# Editing a minibinder against a DUF192 protein

A loop tryptophan is the most distinctive residue of this site on a DUF192 domain-containing protein from Limimaricola sp. Around it are a short arginine-bearing helix, strands with hydrophobic side chains, and an acidic stretch containing a proline. All structures and binding effects here are predictions, not measurements, and may be mistaken.

Target sequence: MGSRVARKPQGGRKRVTRHLAAALAAVLFFCGGAVRADTCSPDRATVQGAFGRAAFHVSVADTPALRRQGLMNVSQMPTMSGMIFLFDPPTHAVFWMHDTLIPLDMLFIDSTGRILRIAANARPMDDTPIDGGEGVRAVVEINGGMSARLGIAPGDLVQHPAFGADAALPCDG

Starting 72-residue binder: MTGKEKFKSIIEELDPDESKTVAVTIRGETYVFRVSGDIPHFILSPENPSEAVAALREHWDDGIERVEVIEE

Predicted starting complex, target first:
């Protein structure tokens, strides 16, 4: 009998739940409105497409010296990590795997954050030029095979502060 | 030194913020590339840049006949 009464007093707990629900509603609404904290940051590239969403922790290569270094001589990288290369103005991007020790997927991205093409599973140490094409504002390099595993495809959108006012998937602000 | 090795050495010797214009002869056709120390850039007099990159890729190992830095 006590267990049923304890379960029944859930009414008082539910009255607290009524006030708590109002507070939870306010908190949920407040948290819901900022749930993604949709604050872009330079060290995060979020890909959105038919597959859903995936966020990568990225280092930023936005100077000639950083772009030249790239991921050369990196022997391993966390599964959801990568590098974003930034080109201002957009360029005809030609990449290679010179001194690159791990397989990579290369996402070639226009000024709106749209993936133009993907070079998948680029081979370590293969210096054969990879044509990213014209109008490339950014390249995201991730572990080889990740685009296929996640279902990332050309036409998918990348959210990053670098795309600015032209972003197809804008940062909230 | 092979044509590939010469092309690579020009790129590898550039400072990251440096660029050069390089004429590359591939299977009898000459293409003009603007190569940078961070990445290659392509400047093609009237031709399709993607066609030039395709030629470079297709013949990368053994089809580069001549590489010449063009003074500016």
């Amino acid at each position: 009998m006590g267990s049923r009464v304890a379960r029944k007093p859930q009414g008082g707990r539910k009255r607290v739940t009524r006030h708590l629900a109002a507070a939870l509603a306010a908190v949920l609404f407040f948290c819901g409105g900022a749930v993604r904290a949709d604050t872009c940051s330079p060290d995060r590239a979020t890909v959105q497409g038919a597959f859903g969403r995936a966020a990568f922790h990225v280092s930023v290569a936005d100077t000639p010296a950083l772009r030249r270094q790239g991921l050369m001589n990196v022997s391993q990288m966390p599964t959801m990590s990568g590098m974003i290369f930034l080109f201002d103005p957009p360029t005809h991007a030609v990449f290679w795997m010179h001194d690159t020790l791990i397989p990579l997927d290369m996402l070639f991205i226009d000024s709106t954050g749209r993936i133009l093409r993907i070079a998948a599973n680029a081979r370590p140490m293969d210096d054969t030029p990879i044509d990213g094409g014209e109008g490339v504002r950014a390249v995201v390099e991730i572990n080889g095979g990740m685009s296929a595993r996640l279902g990332i495809a050309p036409g998918d959108l990348v959210q990053h502060p670098a795309f600015g006012a032209d972003a197809a998937l804008p940062c909230d602000g | 030194m092979t044509g590939k090795e010469k092309f690579k050495s020009i790129i590898e010797e550039l400072d990251p913020d440096e660029s050069k214009t390089v004429a590359v002869t591939i299977r009898g056709e000459t293409y003009v590339f603007r190569v940078s120390g961070d990445i290659p850039h392509f400047i093609l007099s009237p031709e399709n840049p993607s066609e030039a990159v395709a030629a470079l890729r297709e013949h990368w190992d053994d089809g580069i006949e001549r590489v010449e830095v063009i003074e500016e």

Residues discussed with numbers up to 60 belong to the binder, and all higher numbers to the target. Each round is compared with the reference, the best design so far, which is initially the starting binder.

## Round 1: Trp16, Gln38, Arg40

The loops receive tryptophan in place of Pro16, glutamine in place of Asp38 and arginine in place of Pro40. Pro16 rests against Pro64, Ala65 and Arg68, Asp38 forms a salt bridge with Arg67, and Pro40 grazes Val94.

The combination is predicted to be strongly deleterious. Trp16 keeps only Pro64, Gln38 hydrogen-bonds to Arg67, and Arg40 reaches Arg68 and Met72. Trading negative charge for positive beside the target's arginines is a plausible cost.

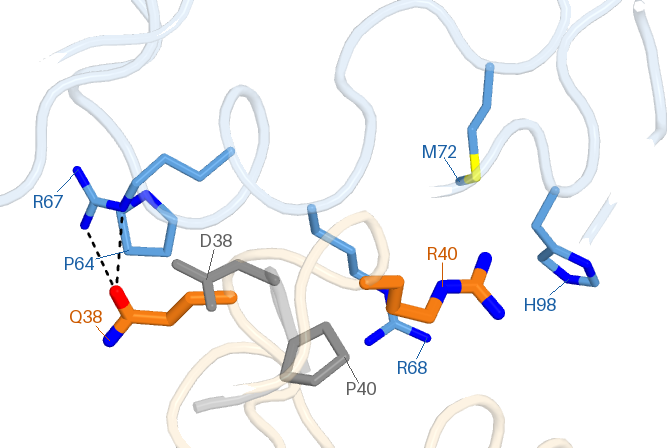
Arg40 and Gln38 near Arg67, Arg68 and Met72, with the old binder overlaid on the new pose (old side chains gray, new orange, target blue). Throughout, dashed lines are the polar contacts of just the one model drawn; a bond that most other predictions lack is treated as absent in the text.

## Round 2: Asp16, Tyr42, Glu50

This round puts aspartate in place of Pro16, tyrosine in place of Phe42 and glutamate in place of Ser50. Phe42, in a loop, contacts Val94, while Ser50, in helix 2, skims His92 and Asp131.

The predicted effect is very harmful. Asp16 gains a salt bridge with Arg68, Tyr42 retains Val94 and Glu50 finds no stable partner, while His41 leaves Thr91. The new ion pair may not repay the loss of proline's rigidity.

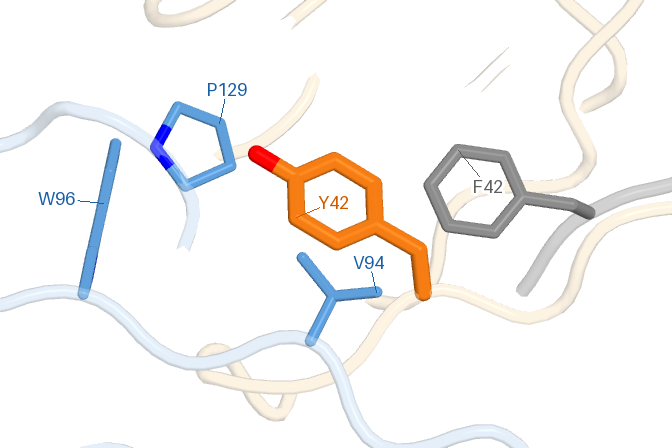
Tyr42 near Val94, Trp96 and Pro129, with the old binder overlaid.

## Round 3: Ser15, Leu38

The edits are serine in place of Asp15, a loop residue that brushes Arg68, and leucine in place of Asp38, the partner of Arg67.

Together they are predicted to be highly deleterious. Ser15 has no lasting contact and Leu38 scarcely reaches the arginines. Removing both acids probably leaves this basic patch poorly matched.

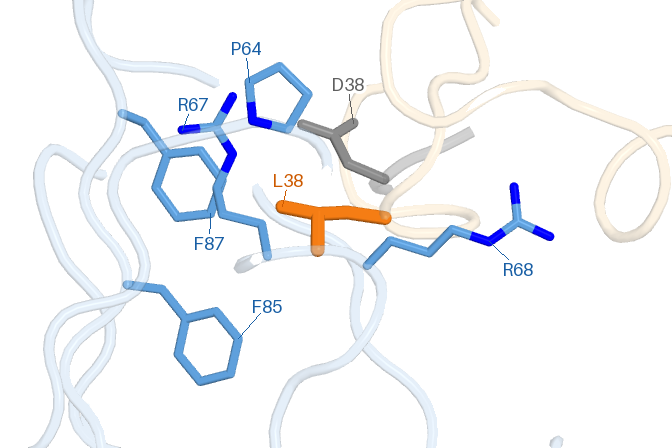
Leu38 with Pro64, Arg67 and Arg68.

## Round 4: Leu39, Asn57

The binder takes leucine in place of Ile39, a loop residue that grazes Val94, and asparagine in place of Arg57. From helix 2, Arg57 lies along Thr128 and Pro129 and hydrogen-bonds to the proline's backbone.

This pair is predicted to be harmful. Leu39 gains Arg68 and Trp96, but Asn57 keeps only the hydrogen bond and His41 loses Thr91. Reduced packing around Pro129 may contribute.

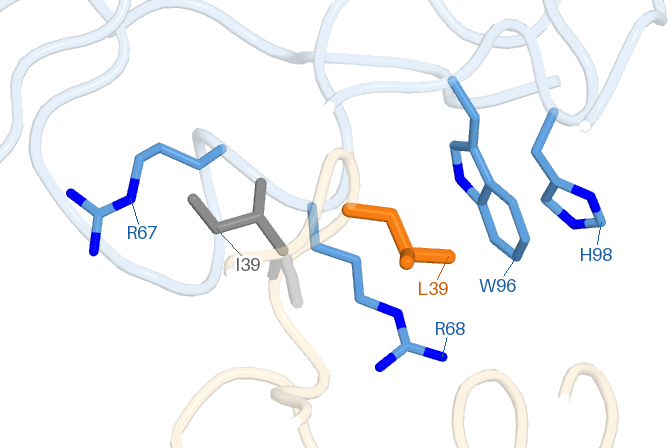
Leu39 near Arg68 and Trp96, with the old binder overlaid.

## Round 5: Gln14, Glu17, Glu57

Here the binder has glutamine in place of Leu14, glutamate in place of Asp17 and glutamate in place of Arg57. The loop backbone at Leu14 hydrogen-bonds to Arg68, Asp17 touches Pro64, and Arg57 covers Pro129.

A strongly deleterious effect is predicted. Gln14 loses the backbone bond, although Glu17 retains Pro64. Glu57 sits close to Asp131, where like charges probably repel.

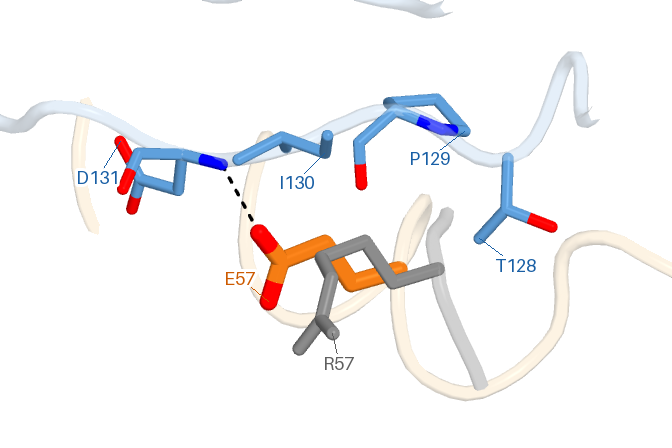
Glu57 beside Pro129 and Asp131.

## Round 6: Ile16, Thr57

This variant carries isoleucine in place of Pro16, which faces the target's helix, and threonine in place of Arg57, which meets Thr128 and Pro129.

It is predicted to be very harmful. Ile16 preserves the proline's contacts, but Thr57 hardly reaches its partners and Trp60 loses its hydrogen bond to Asp127. Threonine may be too small to cover this surface.

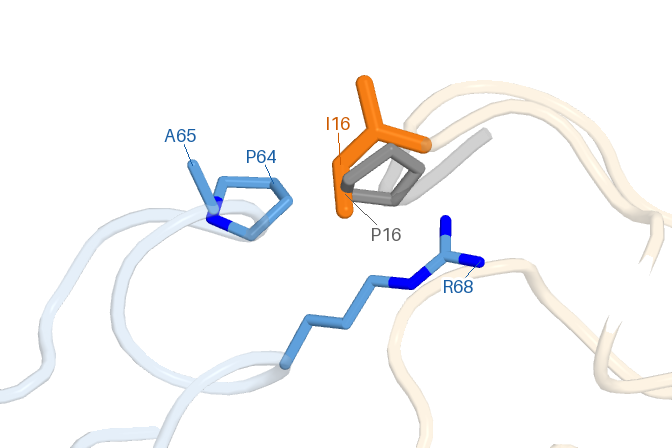
Ile16 against Pro64, Ala65 and Arg68.

## Round 7: Leu11, Thr41, Asn60

The edits put leucine in place of Ile11, threonine in place of His41 and asparagine in place of Trp60. Ile11, in helix 1, brushes Arg68, and His41, in a loop, hydrogen-bonds to Thr91. Trp60, also in a loop, spans Trp96, Asp127, Thr128 and Pro129.

The set is predicted to be severely deleterious. The binder cannot be placed reliably, so its new contacts are unknown. Losing the broad indole ring is a likely cause, though not an isolated one.

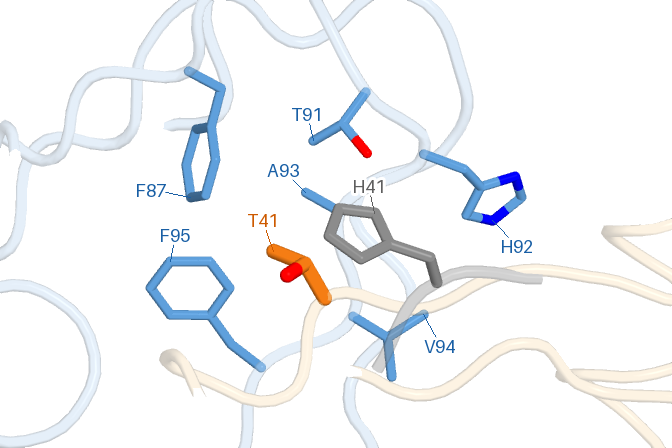
Thr41 near Thr91 and Val94, with the variant overlaid on the earlier pose.

## Round 8: Phe11, Met42, Leu57

This round places phenylalanine in place of Ile11, methionine in place of Phe42 and leucine in place of Arg57. The old residues lie by Arg68, Val94 and Pro129, respectively.

The outcome is predicted to be very harmful. Phe11 gains packing against Arg68 and Trp96, Met42 retains Val94, and Leu57 touches Pro129. However, Trp60 loses Trp96 and its bond to Asp127, and Leu56 leaves Pro129. The bulky Phe11 may displace its neighbours.

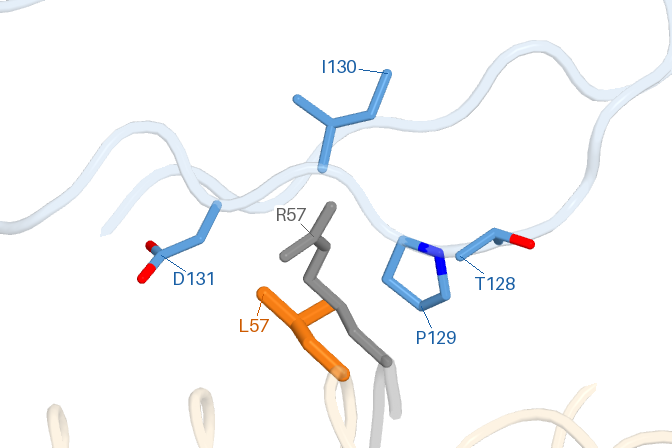
Leu57 beside Thr128 and Pro129.

## Round 9: Glu8, Glu17, Met56

The binder receives glutamate in place of Lys8, glutamate in place of Asp17 and methionine in place of Leu56. Lys8, in helix 1, leans on Trp96 and pairs with Asp127. Asp17 touches Pro64, and Leu56, in helix 2, touches Pro129.

These edits are predicted to be strongly deleterious. Glu17 and Met56 keep the same partners, but Glu8 brings negative charge next to Asp127, and Trp60 loses its bond there. Repulsion is the likeliest explanation.

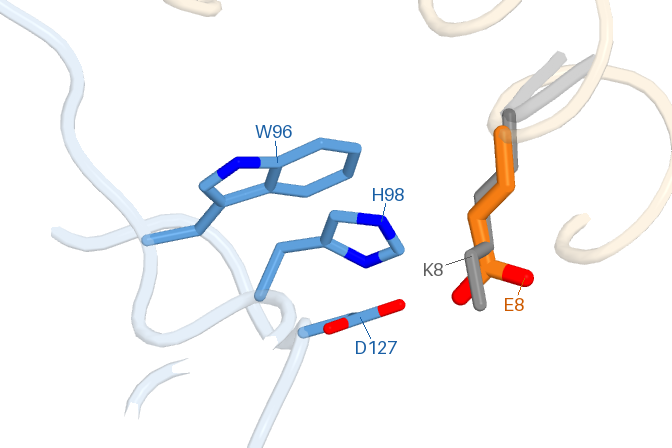
Glu8 near Trp96 and Asp127.

## Round 10: Asp12, Gln56

The edits are aspartate in place of Glu12 and glutamine in place of Leu56. From helix 1, Glu12 hydrogen-bonds to His98 and, through its backbone, to Arg68. Leu56 rests on Pro129.

The pair is predicted to be harmful. Asp12 keeps the backbone bond but seems too short for His98. Gln56 still meets Pro129, though its amide probably suits that nonpolar ring less well.

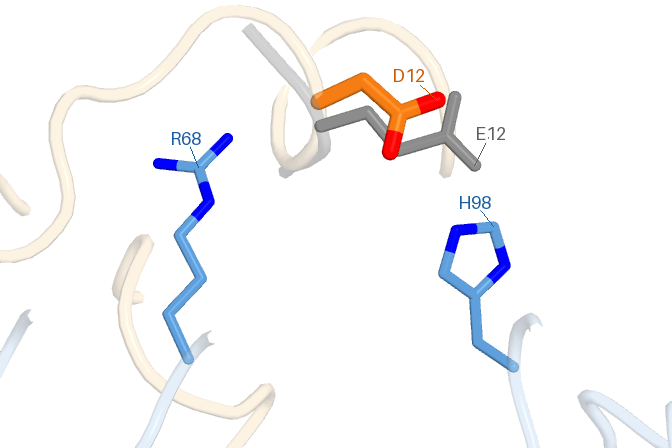
Asp12 with Arg68 and His98.

## Round 11: Phe41, Met42, Ile57

This variant has phenylalanine in place of His41, methionine in place of Phe42 and isoleucine in place of Arg57. The old residues contact Thr91, Val94 and the Thr128–Pro129 segment, respectively.

The combination is predicted to be beneficial and becomes the reference. Ile57 lies against Pro129 and Asp131, and Ile39 gains Arg67. Phe41 only skims His92 and Met42 has no stable partner, so the contacts explain little of the gain.

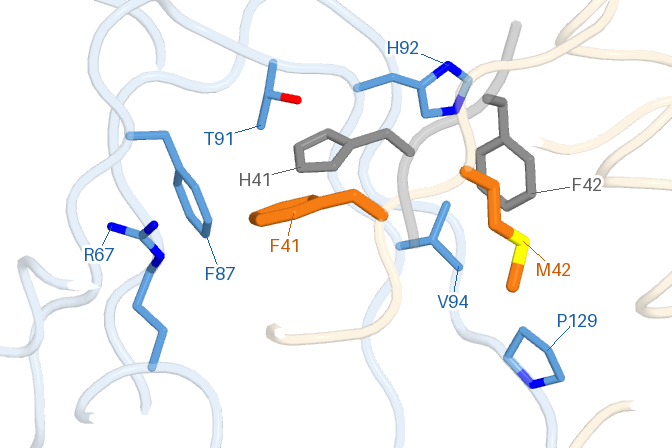
Phe41 and Met42 near Thr91, His92 and Val94.

## Round 12: Glu15, Leu38

The new reference receives glutamate in place of Asp15, which brushes Arg68, and leucine in place of Asp38, which touches Pro64 and pairs with Arg67.

The predicted effect is highly deleterious. Glu15 makes no steady contact, and Leu38 touches Arg67 without a salt bridge. Since position 15 stays acidic this time, the lost charge at 38 is the stronger suspect.

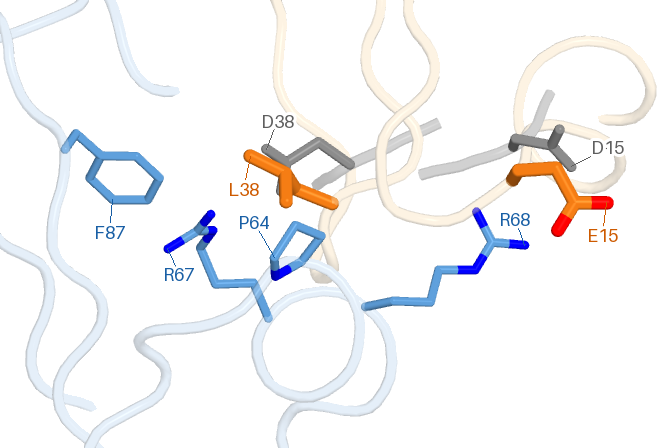
Leu38 and Glu15 with Pro64, Arg67 and Arg68.

## Round 13: Val8, Val56

The edits are valine in place of Lys8, which contacts Trp96 and forms a salt bridge with Asp127, and valine in place of Leu56, which contacts Pro129.

This pair is predicted to be helpful and is carried into the reference. Both valines keep the old packing partners, although the salt bridge disappears. Pro40 gains Thr91 and Phe41 gains Phe95, while Trp60 leaves Trp96 and shifts its hydrogen bond from Asp127 to Thr128. The smaller side chains may let the binder settle closer to the strands.

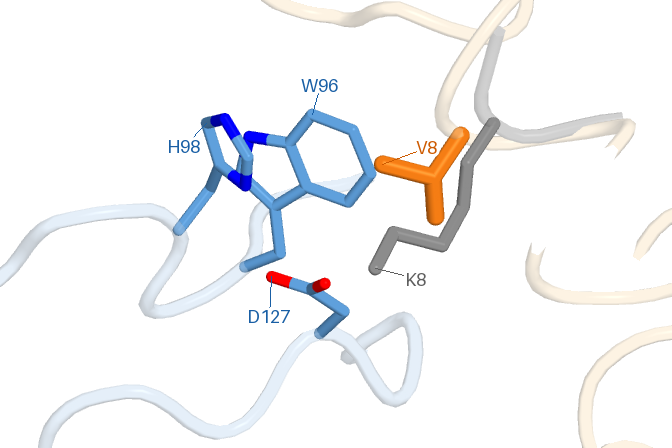
Val8 beside Trp96 and Asp127.

## Round 14: Gly38, Pro50

This round puts glycine in place of Asp38, still paired with Arg67, and proline in place of Ser50, which grazes His92.

The variant is predicted to be very harmful. Gly38 makes only glancing contact with Pro64 and Arg68, Pro50 skims Glu134, and Trp60 loses its bond to Thr128. The missing salt bridge and a looser loop could both contribute.

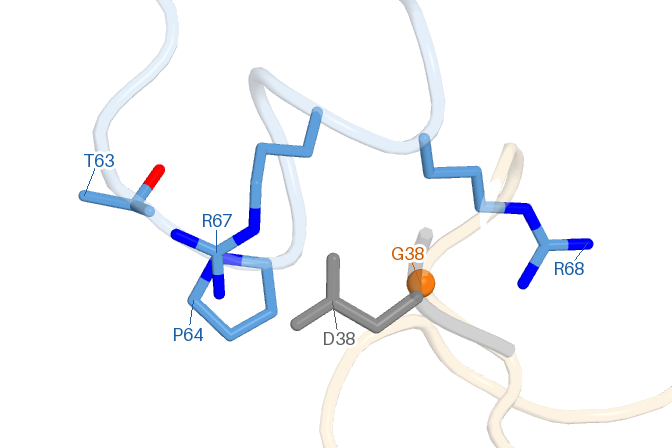
Gly38 near Pro64, Arg67 and Arg68.

## Round 15: His41, Phe42, Leu56

The starting residues return with histidine in place of Phe41, phenylalanine in place of Met42 and leucine in place of Val56. In the current reference, Phe41 nestles among Val94, Phe95, Trp96 and Pro129, Met42 touches Val94, and Val56 touches Pro129.

The reversal is predicted to be strongly deleterious. Phe42 and Leu56 stay in contact, but His41 only brushes the strands and Pro40 loses Phe87 and Thr91. This suggests that phenylalanine fills the hydrophobic patch better than the polar histidine.

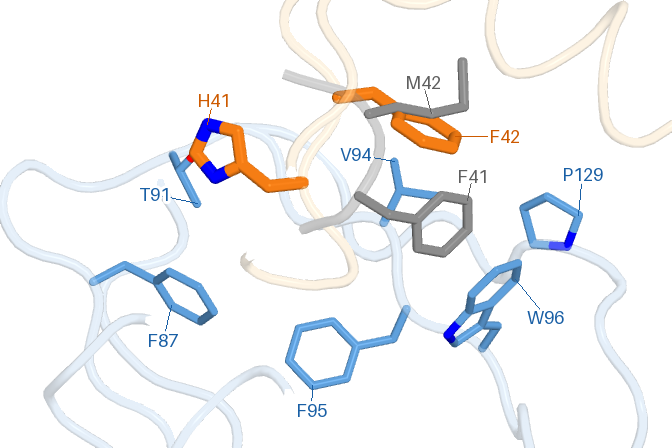
His41 and Phe42 near Val94, Phe95, Trp96 and Pro129.

## Round 16: Asn38, Tyr44

The binder takes asparagine in place of Asp38, which meets Pro64 and Arg67, and tyrosine in place of Leu44, a loop residue resting on His92.

These edits are predicted to be very harmful. Asn38 keeps Pro64 but offers Arg67 only a neutral hydrogen bond. Tyr44 largely leaves His92, and Phe41 loses Phe95. Because asparagine nearly matches aspartate in shape, charge again seems important, though Tyr44 may share the cost.

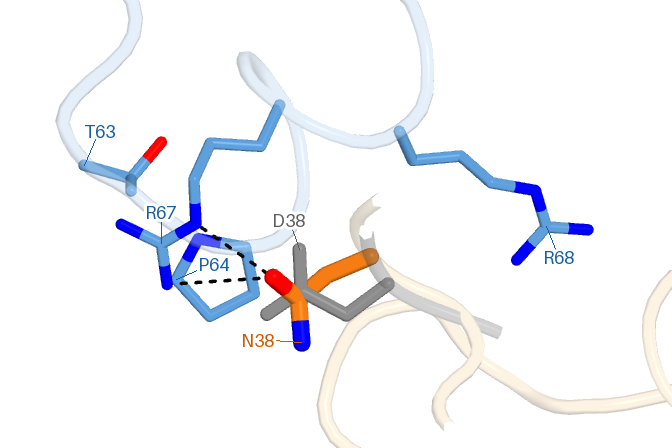
Asn38 beside Pro64 and Arg67.

## The best design

The design from round 13 is the best overall, with a confidently modelled interface and better predicted binding than the start. It carries Val8, Phe41, Met42, Val56 and Ile57.

Final sequence: MTGKEKFVSIIEELDPDESKTVAVTIRGETYVFRVSGDIPFMILSPENPSEAVAAVIEHWDDGIERVEVIEE

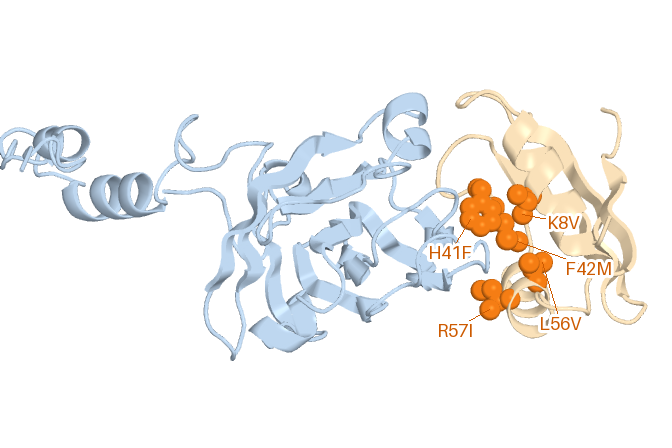
The whole final complex, with the target pale blue, the binder pale orange and the changed side chains as orange spheres.

## What the predictions favor

At the target's helix, the predictions favor Asp38 opposite Arg67, the compact Pro16 against Pro64 and Ala65, and backbone hydrogen bonds from binder positions 12, 14 and 37 to Arg68. Glu12 has the length to reach His98. Every variant lacking Asp38 is predicted to be deleterious, whether the replacement is polar, hydrophobic or glycine.

Elsewhere they favor nonpolar packing: Ile39, Pro40, Phe41, Met42 and Leu44 along the strands, Val8 and Ile11 at Trp96, and Val53 at Val94. Val56, Ile57 and the large ring of Trp60 surround Pro129.

They disfavor acids at binder positions 8 and 57, near Asp127 and Asp131, and small polar residues at 57 or 60. Because edits always come in groups, each single-position preference remains an inference.